A nanobody at the strands and loops of an ATP synthase subunit

A phenylalanine, followed by a pair of lysines, stood in a loop at one end of the binding site. Beside it ran strands bearing aliphatic, hydroxyl and charged side chains. The target was a bacterial protein containing the N-terminal domain of the ATP synthase F1 delta/epsilon subunit, and the binder was a nanobody of 121 residues. All structures and effects described here came from computer modelling, not from measurement.

Target sequence: MINCIITSFKKTIVYKNVQNIILPAFSGQMQILPGHAESFILLRKGNIFLRQLNKEDEIIQNINGECHIKNDVVTIIL

Starting nanobody: QVQLVESGGGSVQAGGSLRLSCAASGYLSSFAVVAWFRQAPGKGDERVAVIIGITDFTNYADSVKGRFTISQDNAKNTVYLQMNSLKPEDTALYYCASAGERDGKESEYNWGQGTQVTVSS

The two are predicted to dock like this:
């Protein structure tokens, strides 16, 4: 499972037990699964999708974000 | 609830350095986001640096990249801001903030009182 930290200017949300994340990377849409290698990803305008176990998907709009992945922690700085 | 106390502010000439400390009392979650903000006279707040406790990931405002370094010492429950090559434009009230771990709910920052940094030419 993935833990996702999304931090904007003065607010932070943590999503725990995330199954996968879909990111609008400059290389194209990409899926992050558990076990993903450490990465630094620039995000273009688009939607971030978080799939959580037994919950509705979370959809987060992004304009100019950055993403870091390490040890199944995904950090998105908006 | 975490209480944050900043220290290390003061006056320095342009080109100088200062190290700010943000000491936390109480529990910081491993998922905590700690940030340094600054507010200059007549300007809005700027988030200058962020550190993610569990990964040590750091991020910086363009205005301070290459000059400022955020770091943490978990044994002392303290986050630092090393400020090098200071400019008069860096004059501001600097304050730290932390937020963390409400699953699926926004956490607003807990704020310190701030420490003044004054850079004279």

Residues are numbered sequentially along each chain, without an antibody numbering scheme. At the outset, the binder's framework residues Phe37, Asp45 and Arg47 gathered around target Phe9. CDR1 lay over target Ile5 and Thr7, CDR2 covered the patch around target Phe40, Val73 and Ile77, and CDR3 made backbone hydrogen bonds to target Thr12 and Val14. At each step, substitutions were made in the binder and compared with the parent sequence, the best design up to that point.

With Phe57Tyr, the first step, the binder was predicted to hold the target about as firmly as before. This CDR2 ring rested on target Phe40, His68 and Ile77. Tyrosine kept that packing and added a hydrogen bond to target Glu66. A surface hydrogen bond must compete with water, which may be why it earned so little. The parent sequence was retained.

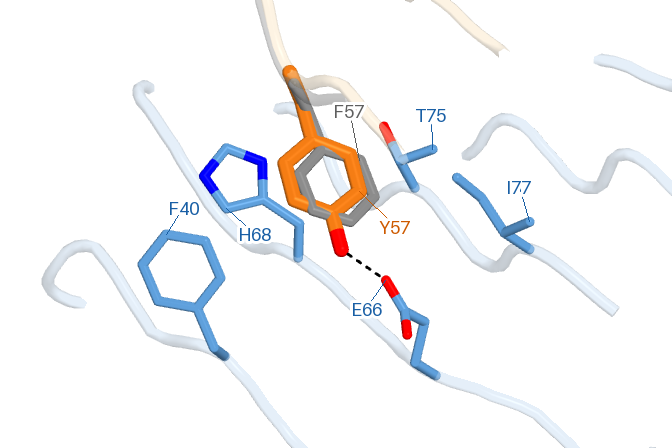
Phe57Tyr near target Phe40, Glu66, His68 and Ile77, with the old side chain gray, the new one orange and target residues blue. The close-ups each come from a single predicted structure, whose polar contacts are dashed; only those that persist from model to model count as bonds in the text.

With Phe31Leu/Val33Asn/Tyr109Phe, the computed affinity fell. In CDR1, Leu31 still touched target Asn3 and Ile5 but no longer reached Lys16, while Asn33 exchanged packing on target Thr7 for hydrogen bonds to Thr7 and Thr12. In CDR3, Phe109 lacked the hydroxyl that had bonded to target Thr7. The new polar contacts apparently did not repay the losses, although no single substitution could be blamed. All three were discarded.

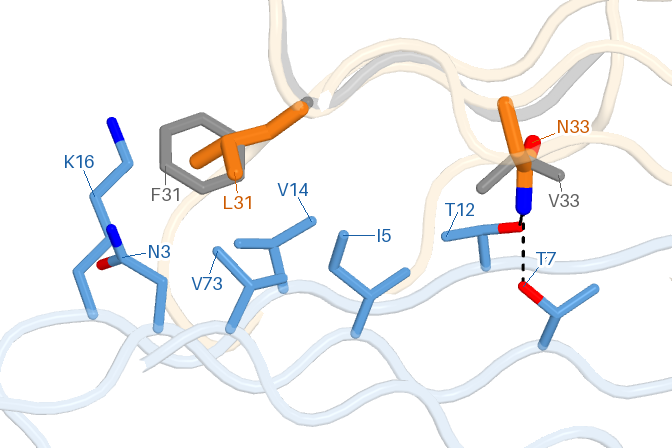
Phe31Leu and Val33Asn beside target Asn3, Ile5, Thr7, Thr12 and Lys16.

Phe57Tyr/Ala99Thr left the modelled interaction essentially undisturbed. Tyr57 again reached target Glu66, and the larger Thr99 in CDR3 settled against target Thr12, which alanine had only grazed. Both side chains were accommodated without evident profit, and neither was kept.

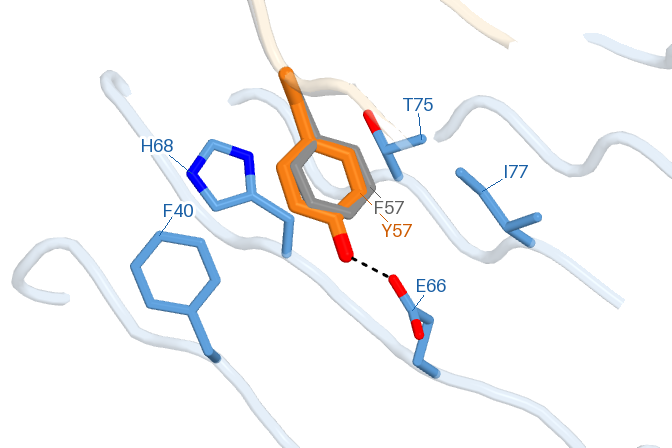
Phe57Tyr among target Phe40, Glu66, His68 and Ile77.

Tyr109Phe alone likely made the binder neither tighter nor looser than the parent sequence. The hydrogen bond to target Thr7 disappeared, but the residue lay against target Lys10 and Lys11 and formed a backbone hydrogen bond with Lys10. The hydroxyl thus seemed dispensable, which turned suspicion for the second step's loss toward CDR1 or the combination. Tyrosine stayed.

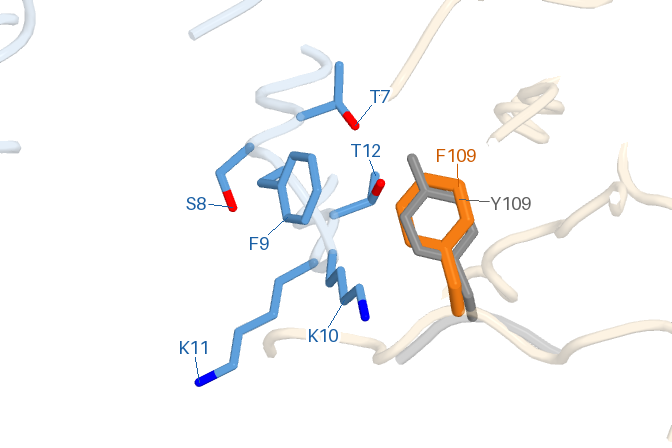
Tyr109Phe beside target Thr7, Lys10 and Lys11.

With Tyr109Arg, the model had the binder holding the target just as firmly. Arginine hydrogen-bonded to target Thr7 and Thr12 and to the backbone of Lys10, while still packing on that lysine. The position appeared to accept either a ring or a long polar side chain, and the parent sequence stood.

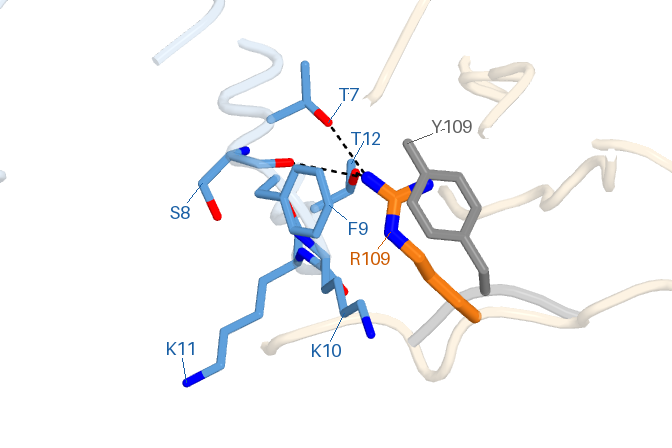
Tyr109Arg beside target Thr7, Lys10 and Thr12.

With Phe31Trp, the predicted affinity stayed about where it was. The indole preserved the contacts with target Asn3, Ile5 and Lys16 and extended to Val73. There was room for a larger ring but no apparent reward, so Phe31 remained.

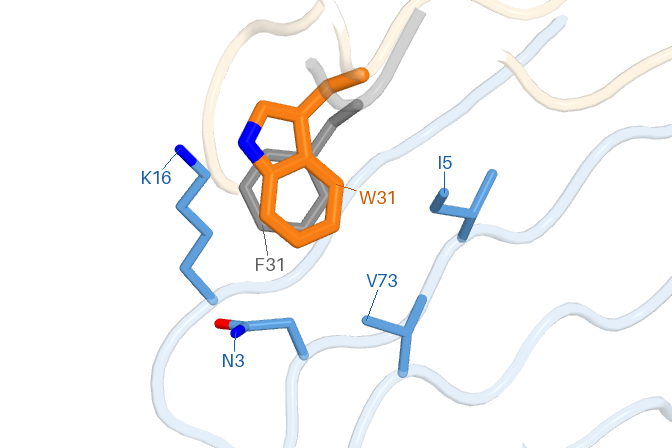
Phe31Trp with target Asn3, Ile5, Lys16 and Val73.

Due to Thr55Arg/Gly100Ser/Asp103Tyr, the computed interaction was severely undermined. The model could no longer place the binder with confidence, so only the old contacts offered clues. Thr55 in CDR2 had packed on target Lys70 and Val73, where arginine would bring positive charge near a lysine. In CDR3, Gly100 had skimmed target Val14, and Asp103 had bonded to the backbone of target Lys16. Repulsion, crowding or an altered loop shape were all possible causes. The set was rejected.

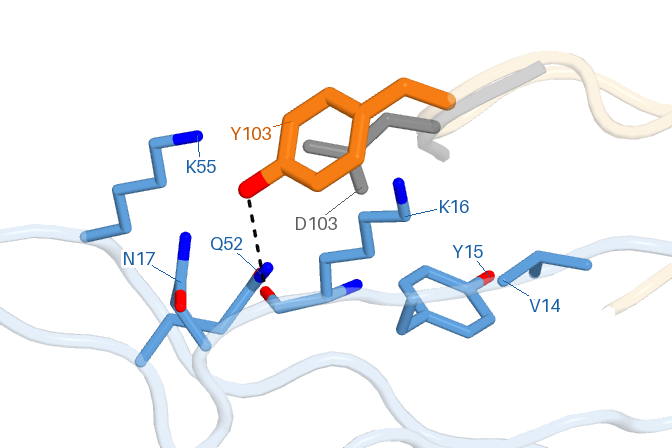
Asp103Tyr near target Val14, Tyr15, Lys16 and Lys55.

Glu101Asp/Gly104Arg likely made the nanobody a tighter binder. Glu101 had made no lasting contact, whereas the shorter Asp101 formed a salt bridge and a backbone hydrogen bond with target Lys16. Arg104 preserved glycine's backbone pairing with target Val14, lay on target Tyr15, and bonded to target Gln52 and the Lys16 backbone. These additions plausibly outweighed its proximity to the positive target Lys55, though the two substitutions' shares were unknown. The pair entered the parent sequence.

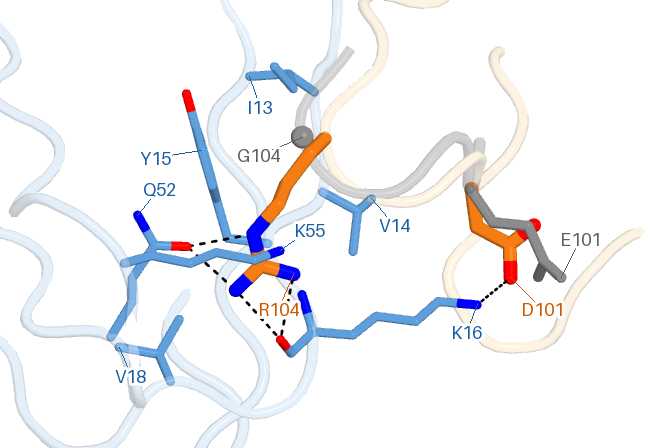
Glu101Asp and Gly104Arg with target Val14, Tyr15, Lys16, Gln52 and Lys55.

With Thr55Asn, the binder was expected to hold the target less firmly. Threonine had packed on target Lys70 and Val73, with a hydrogen bond from its backbone to Lys70. Asparagine merely brushed these residues and their neighbours His68 and Thr75. The compact, methyl-bearing branch of threonine probably suited the valine surface better than an amide did, and Thr55 was retained.

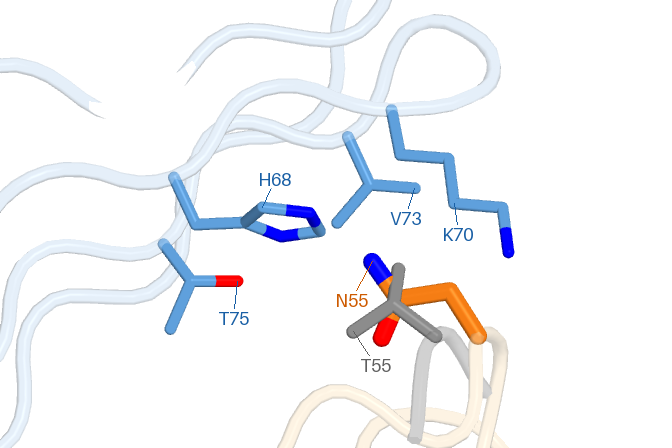
Thr55Asn near target His68, Lys70, Val73 and Thr75.

With Phe31Asp/Ser107Leu, the modelled affinity fell steeply. Asp31 abandoned the contacts with target Asn3, Ile5 and Lys16, and CDR2 lost some of its hold on target Lys70 and Val73. In CDR3, Leu107 kept the backbone bond to target Thr12 and added packing on Val14. A carboxylate facing the nonpolar Ile5 may have been costly, but so may the bulk of leucine beside the paired strand. Both were dropped.

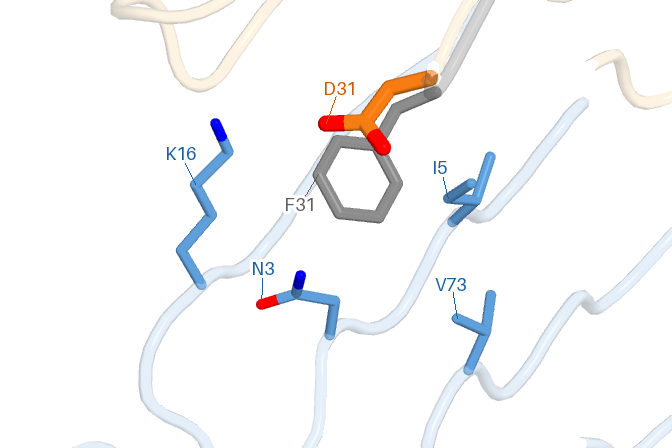
Phe31Asp opposite target Asn3, Ile5, Lys16 and Val73.

Asn59Gly/Asp103Gly undermined the predicted interaction. Asn59 in CDR2 had hydrogen-bonded to target Glu66 and packed on Ile77, and glycine scarcely reached either. Gly103 gave up aspartate's hold on target Lys16. The loss of side chains, perhaps with added loop flexibility, offered a reasonable explanation, and the parent sequence was unchanged.

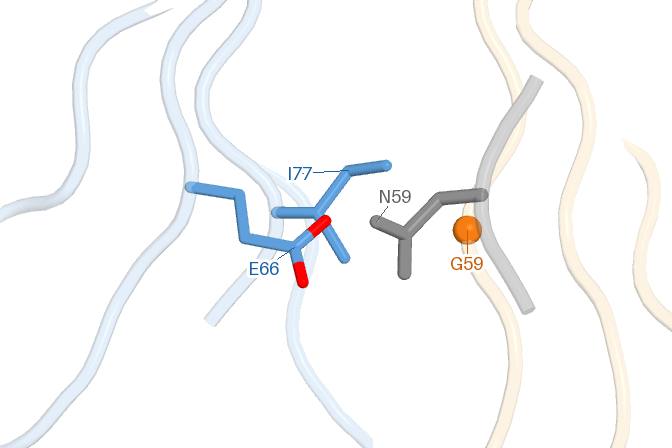
Asn59Gly opposite target Glu66 and Ile77.

Glu106Ser likely left the binder neither tighter nor looser. This CDR3 glutamate had formed a salt bridge with target Lys11 and packed on Ile13, both of which serine hardly touched. Meanwhile, binder Asp103 found target Gln52 and Lys55. Either the original ion pair was worth little or the new contacts compensated. The substitution was not adopted.

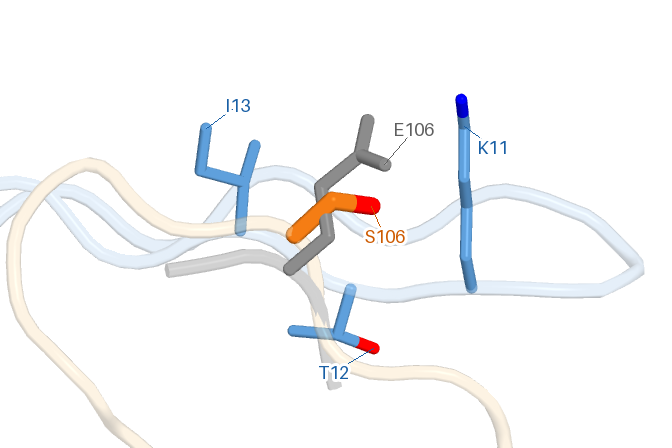
Glu106Ser beside target Lys11, Thr12 and Ile13.

With Phe57Leu/Ala99Val/Glu106Leu, the binder held the target less firmly in the model. Leu57 stayed on target Phe40, His68 and Thr75 but fell short of Ile77. Val99 gained packing on target Thr12, while Leu106 lost the salt bridge to target Lys11 and the contact with Ile13. Because threonine at 99 and serine at 106 had been tolerated, the missing ring at 57 was a plausible, though unproven, cause. None was carried forward.

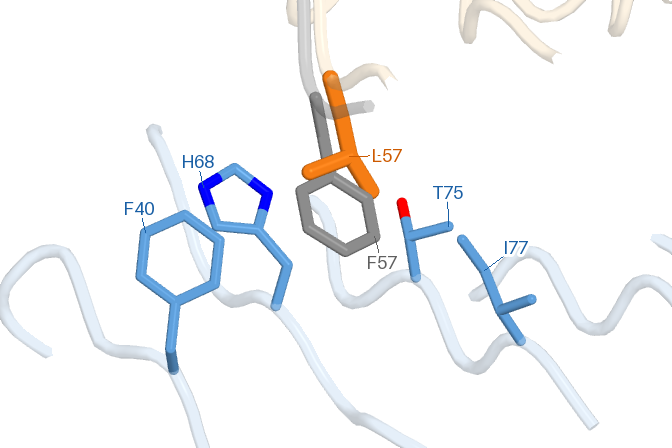
Phe57Leu with target Phe40, His68, Thr75 and Ile77.

With Asp103Asn, the expected affinity was about the same. The neutral amide made only glancing contact with target Lys16, while binder Lys105 took up packing on target Ile13 and backbone pairing with Val14. CDR3 seemed able to redistribute its contacts without a charge at 103. The parent sequence kept its aspartate.

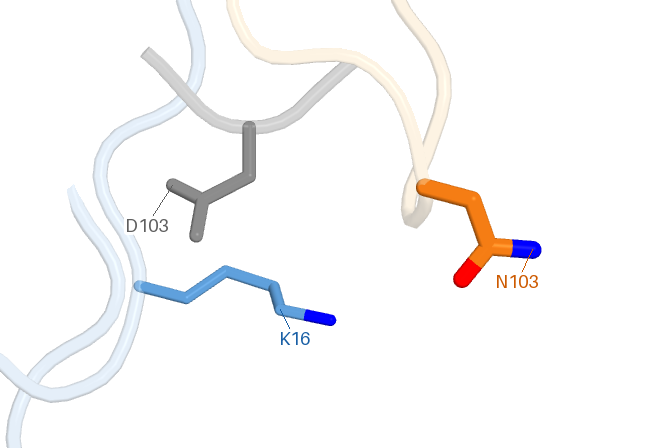
Asp103Asn near target Lys16, with the old binder laid onto the new pose.

Under Phe57Tyr/Arg104Gln/Ser107Gly, the computed interaction was largely undisturbed. Gln104 kept none of arginine's contacts, but Tyr57 bonded to target Glu66 and Gly107 maintained the backbone bond to target Thr12. Binder Val33 and Tyr109 also engaged Thr12. Gains may have offset losses, or Arg104 may have mattered less than its contacts suggested. The set was not retained.

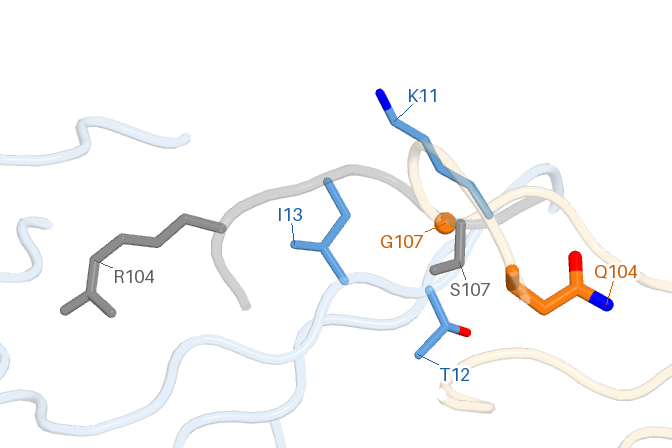
Arg104Gln and Ser107Gly with target Lys11, Thr12 and Ile13, the old binder laid onto the new pose.

Asn59Trp likely made the nanobody a tighter binder than the parent sequence. Tryptophan had the same partners as asparagine, hydrogen-bonding to target Glu66 and packing on Ile77, so the contacts alone did not explain the gain. An indole can donate a hydrogen bond while covering more nonpolar surface, which may have suited this pairing of an acid and an isoleucine. Trp59 joined the parent sequence.

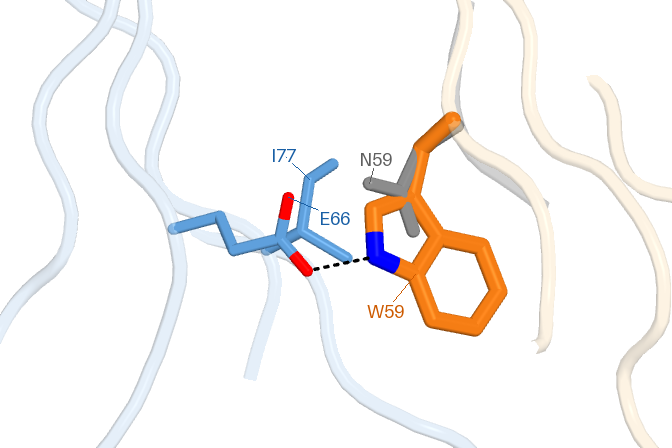
Asn59Trp against target Glu66 and Ile77.

With Phe57Tyr/Lys105Arg/Ser107Gly, the binder was predicted to hold the target more firmly. Tyr57 took over the hydrogen bond to target Glu66 from Trp59. Gly107 stayed paired with target Thr12, which binder Val33 and Tyr109 again engaged. Yet Arg105 made no lasting contact, whereas lysine had touched target Ile13, Val14 and Tyr15 and formed a salt bridge with target Glu58. A closer fit around Thr12 may have helped, but the contacts gave no full explanation and the credit could not be divided. All three were carried forward.

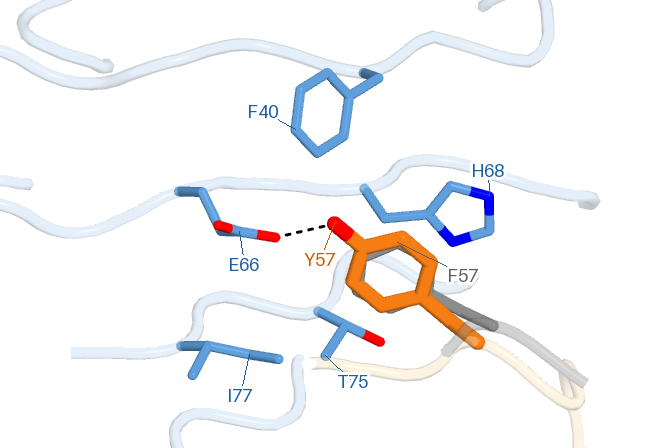
Phe57Tyr with target Phe40, Glu66, His68, Thr75 and Ile77.

With Phe31Ile/Ala99Pro/Asp103Glu, the modelled affinity fell. Ile31 retained target Val14 but lost Asn3, Ile5 and Lys16. Pro99 packed on target Thr12 as alanine had, and Glu103 gained bonds to target Gln52 and Lys55. Binder Val33 and Tyr109, however, both let go of target Thr7. Proline's constrained backbone might have disturbed this region, although the step did not isolate it. The set was discarded.

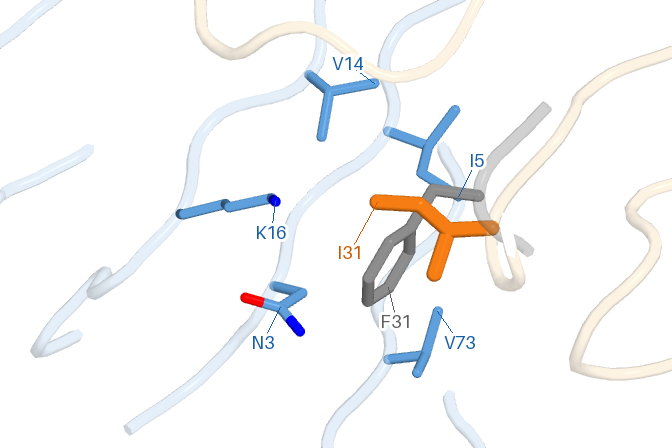
Phe31Ile near target Asn3, Ile5, Val14 and Lys16.

Phe31Ile alone left the predicted interaction about as strong as before. Isoleucine made no steady contact where the ring had covered target Asn3, Ile5, Val14 and Lys16, and binder Val33 again lost target Thr7. That packing therefore seemed dispensable in this background, and the preceding loss probably involved Pro99 or Glu103. The parent sequence was retained.

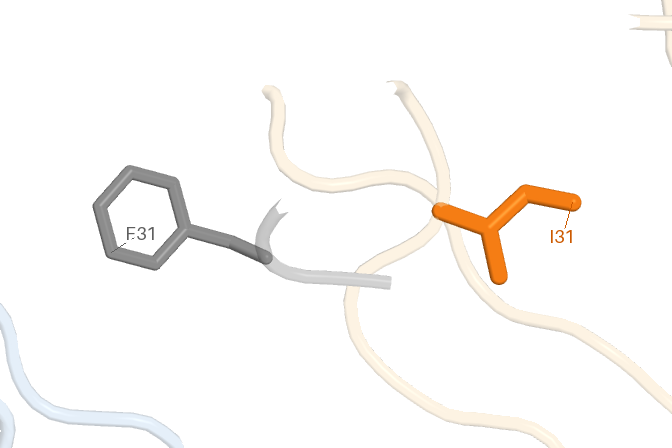
Phe31Ile, with the old binder laid onto the new pose and no target residue close enough to be drawn.

The best design overall thus carried Phe57Tyr/Asn59Trp/Glu101Asp/Gly104Arg/Lys105Arg/Ser107Gly. It was predicted to bind far better than the starting nanobody, with a confidently modelled interface.

Final nanobody: QVQLVESGGGSVQAGGSLRLSCAASGYLSSFAVVAWFRQAPGKGDERVAVIIGITDYTWYADSVKGRFTISQDNAKNTVYLQMNSLKPEDTALYYCASAGDRDRREGEYNWGQGTQVTVSS

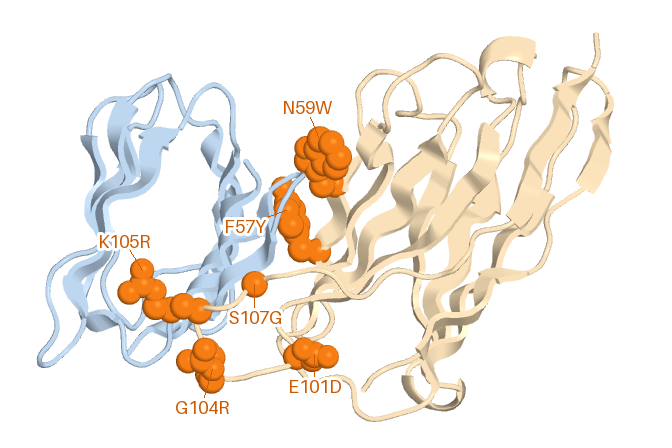
The whole final complex, with the target pale blue, the binder pale orange and the side chains that differ from the start as orange spheres.

The predictions favored a binder that covered the target's nonpolar patches while pairing with its strand backbone. In CDR2, this meant an aromatic ring at 57 over target Phe40, His68 and Ile77, tryptophan at 59 against target Glu66 and Ile77, and threonine at 55 on target Val73. Binder Ile52 and Ile54 beside them, and Phe37, Asp45 and Arg47 around target Phe9, remained in contact but were never varied. In CDR3, glycine or serine at 107 supplied the backbone bond to target Thr12, and position 109 accepted tyrosine, phenylalanine or arginine. Asp101 and Arg104 were favored as a pair, although neither kept a steady contact in the final model. Position 31 tolerated phenylalanine, tryptophan or isoleucine, and the charges at 103 and 106 appeared expendable.

The clearest substitution to avoid was asparagine at 55. Arginine at 55, aspartate at 31, asparagine at 33, leucine at 57 or 107, glycine at 59 and proline at 99 also warranted caution, though each occurred only in combinations predicted to bind less well. Extra hydrogen bonds and salt bridges did not by themselves reliably improve the predicted binding.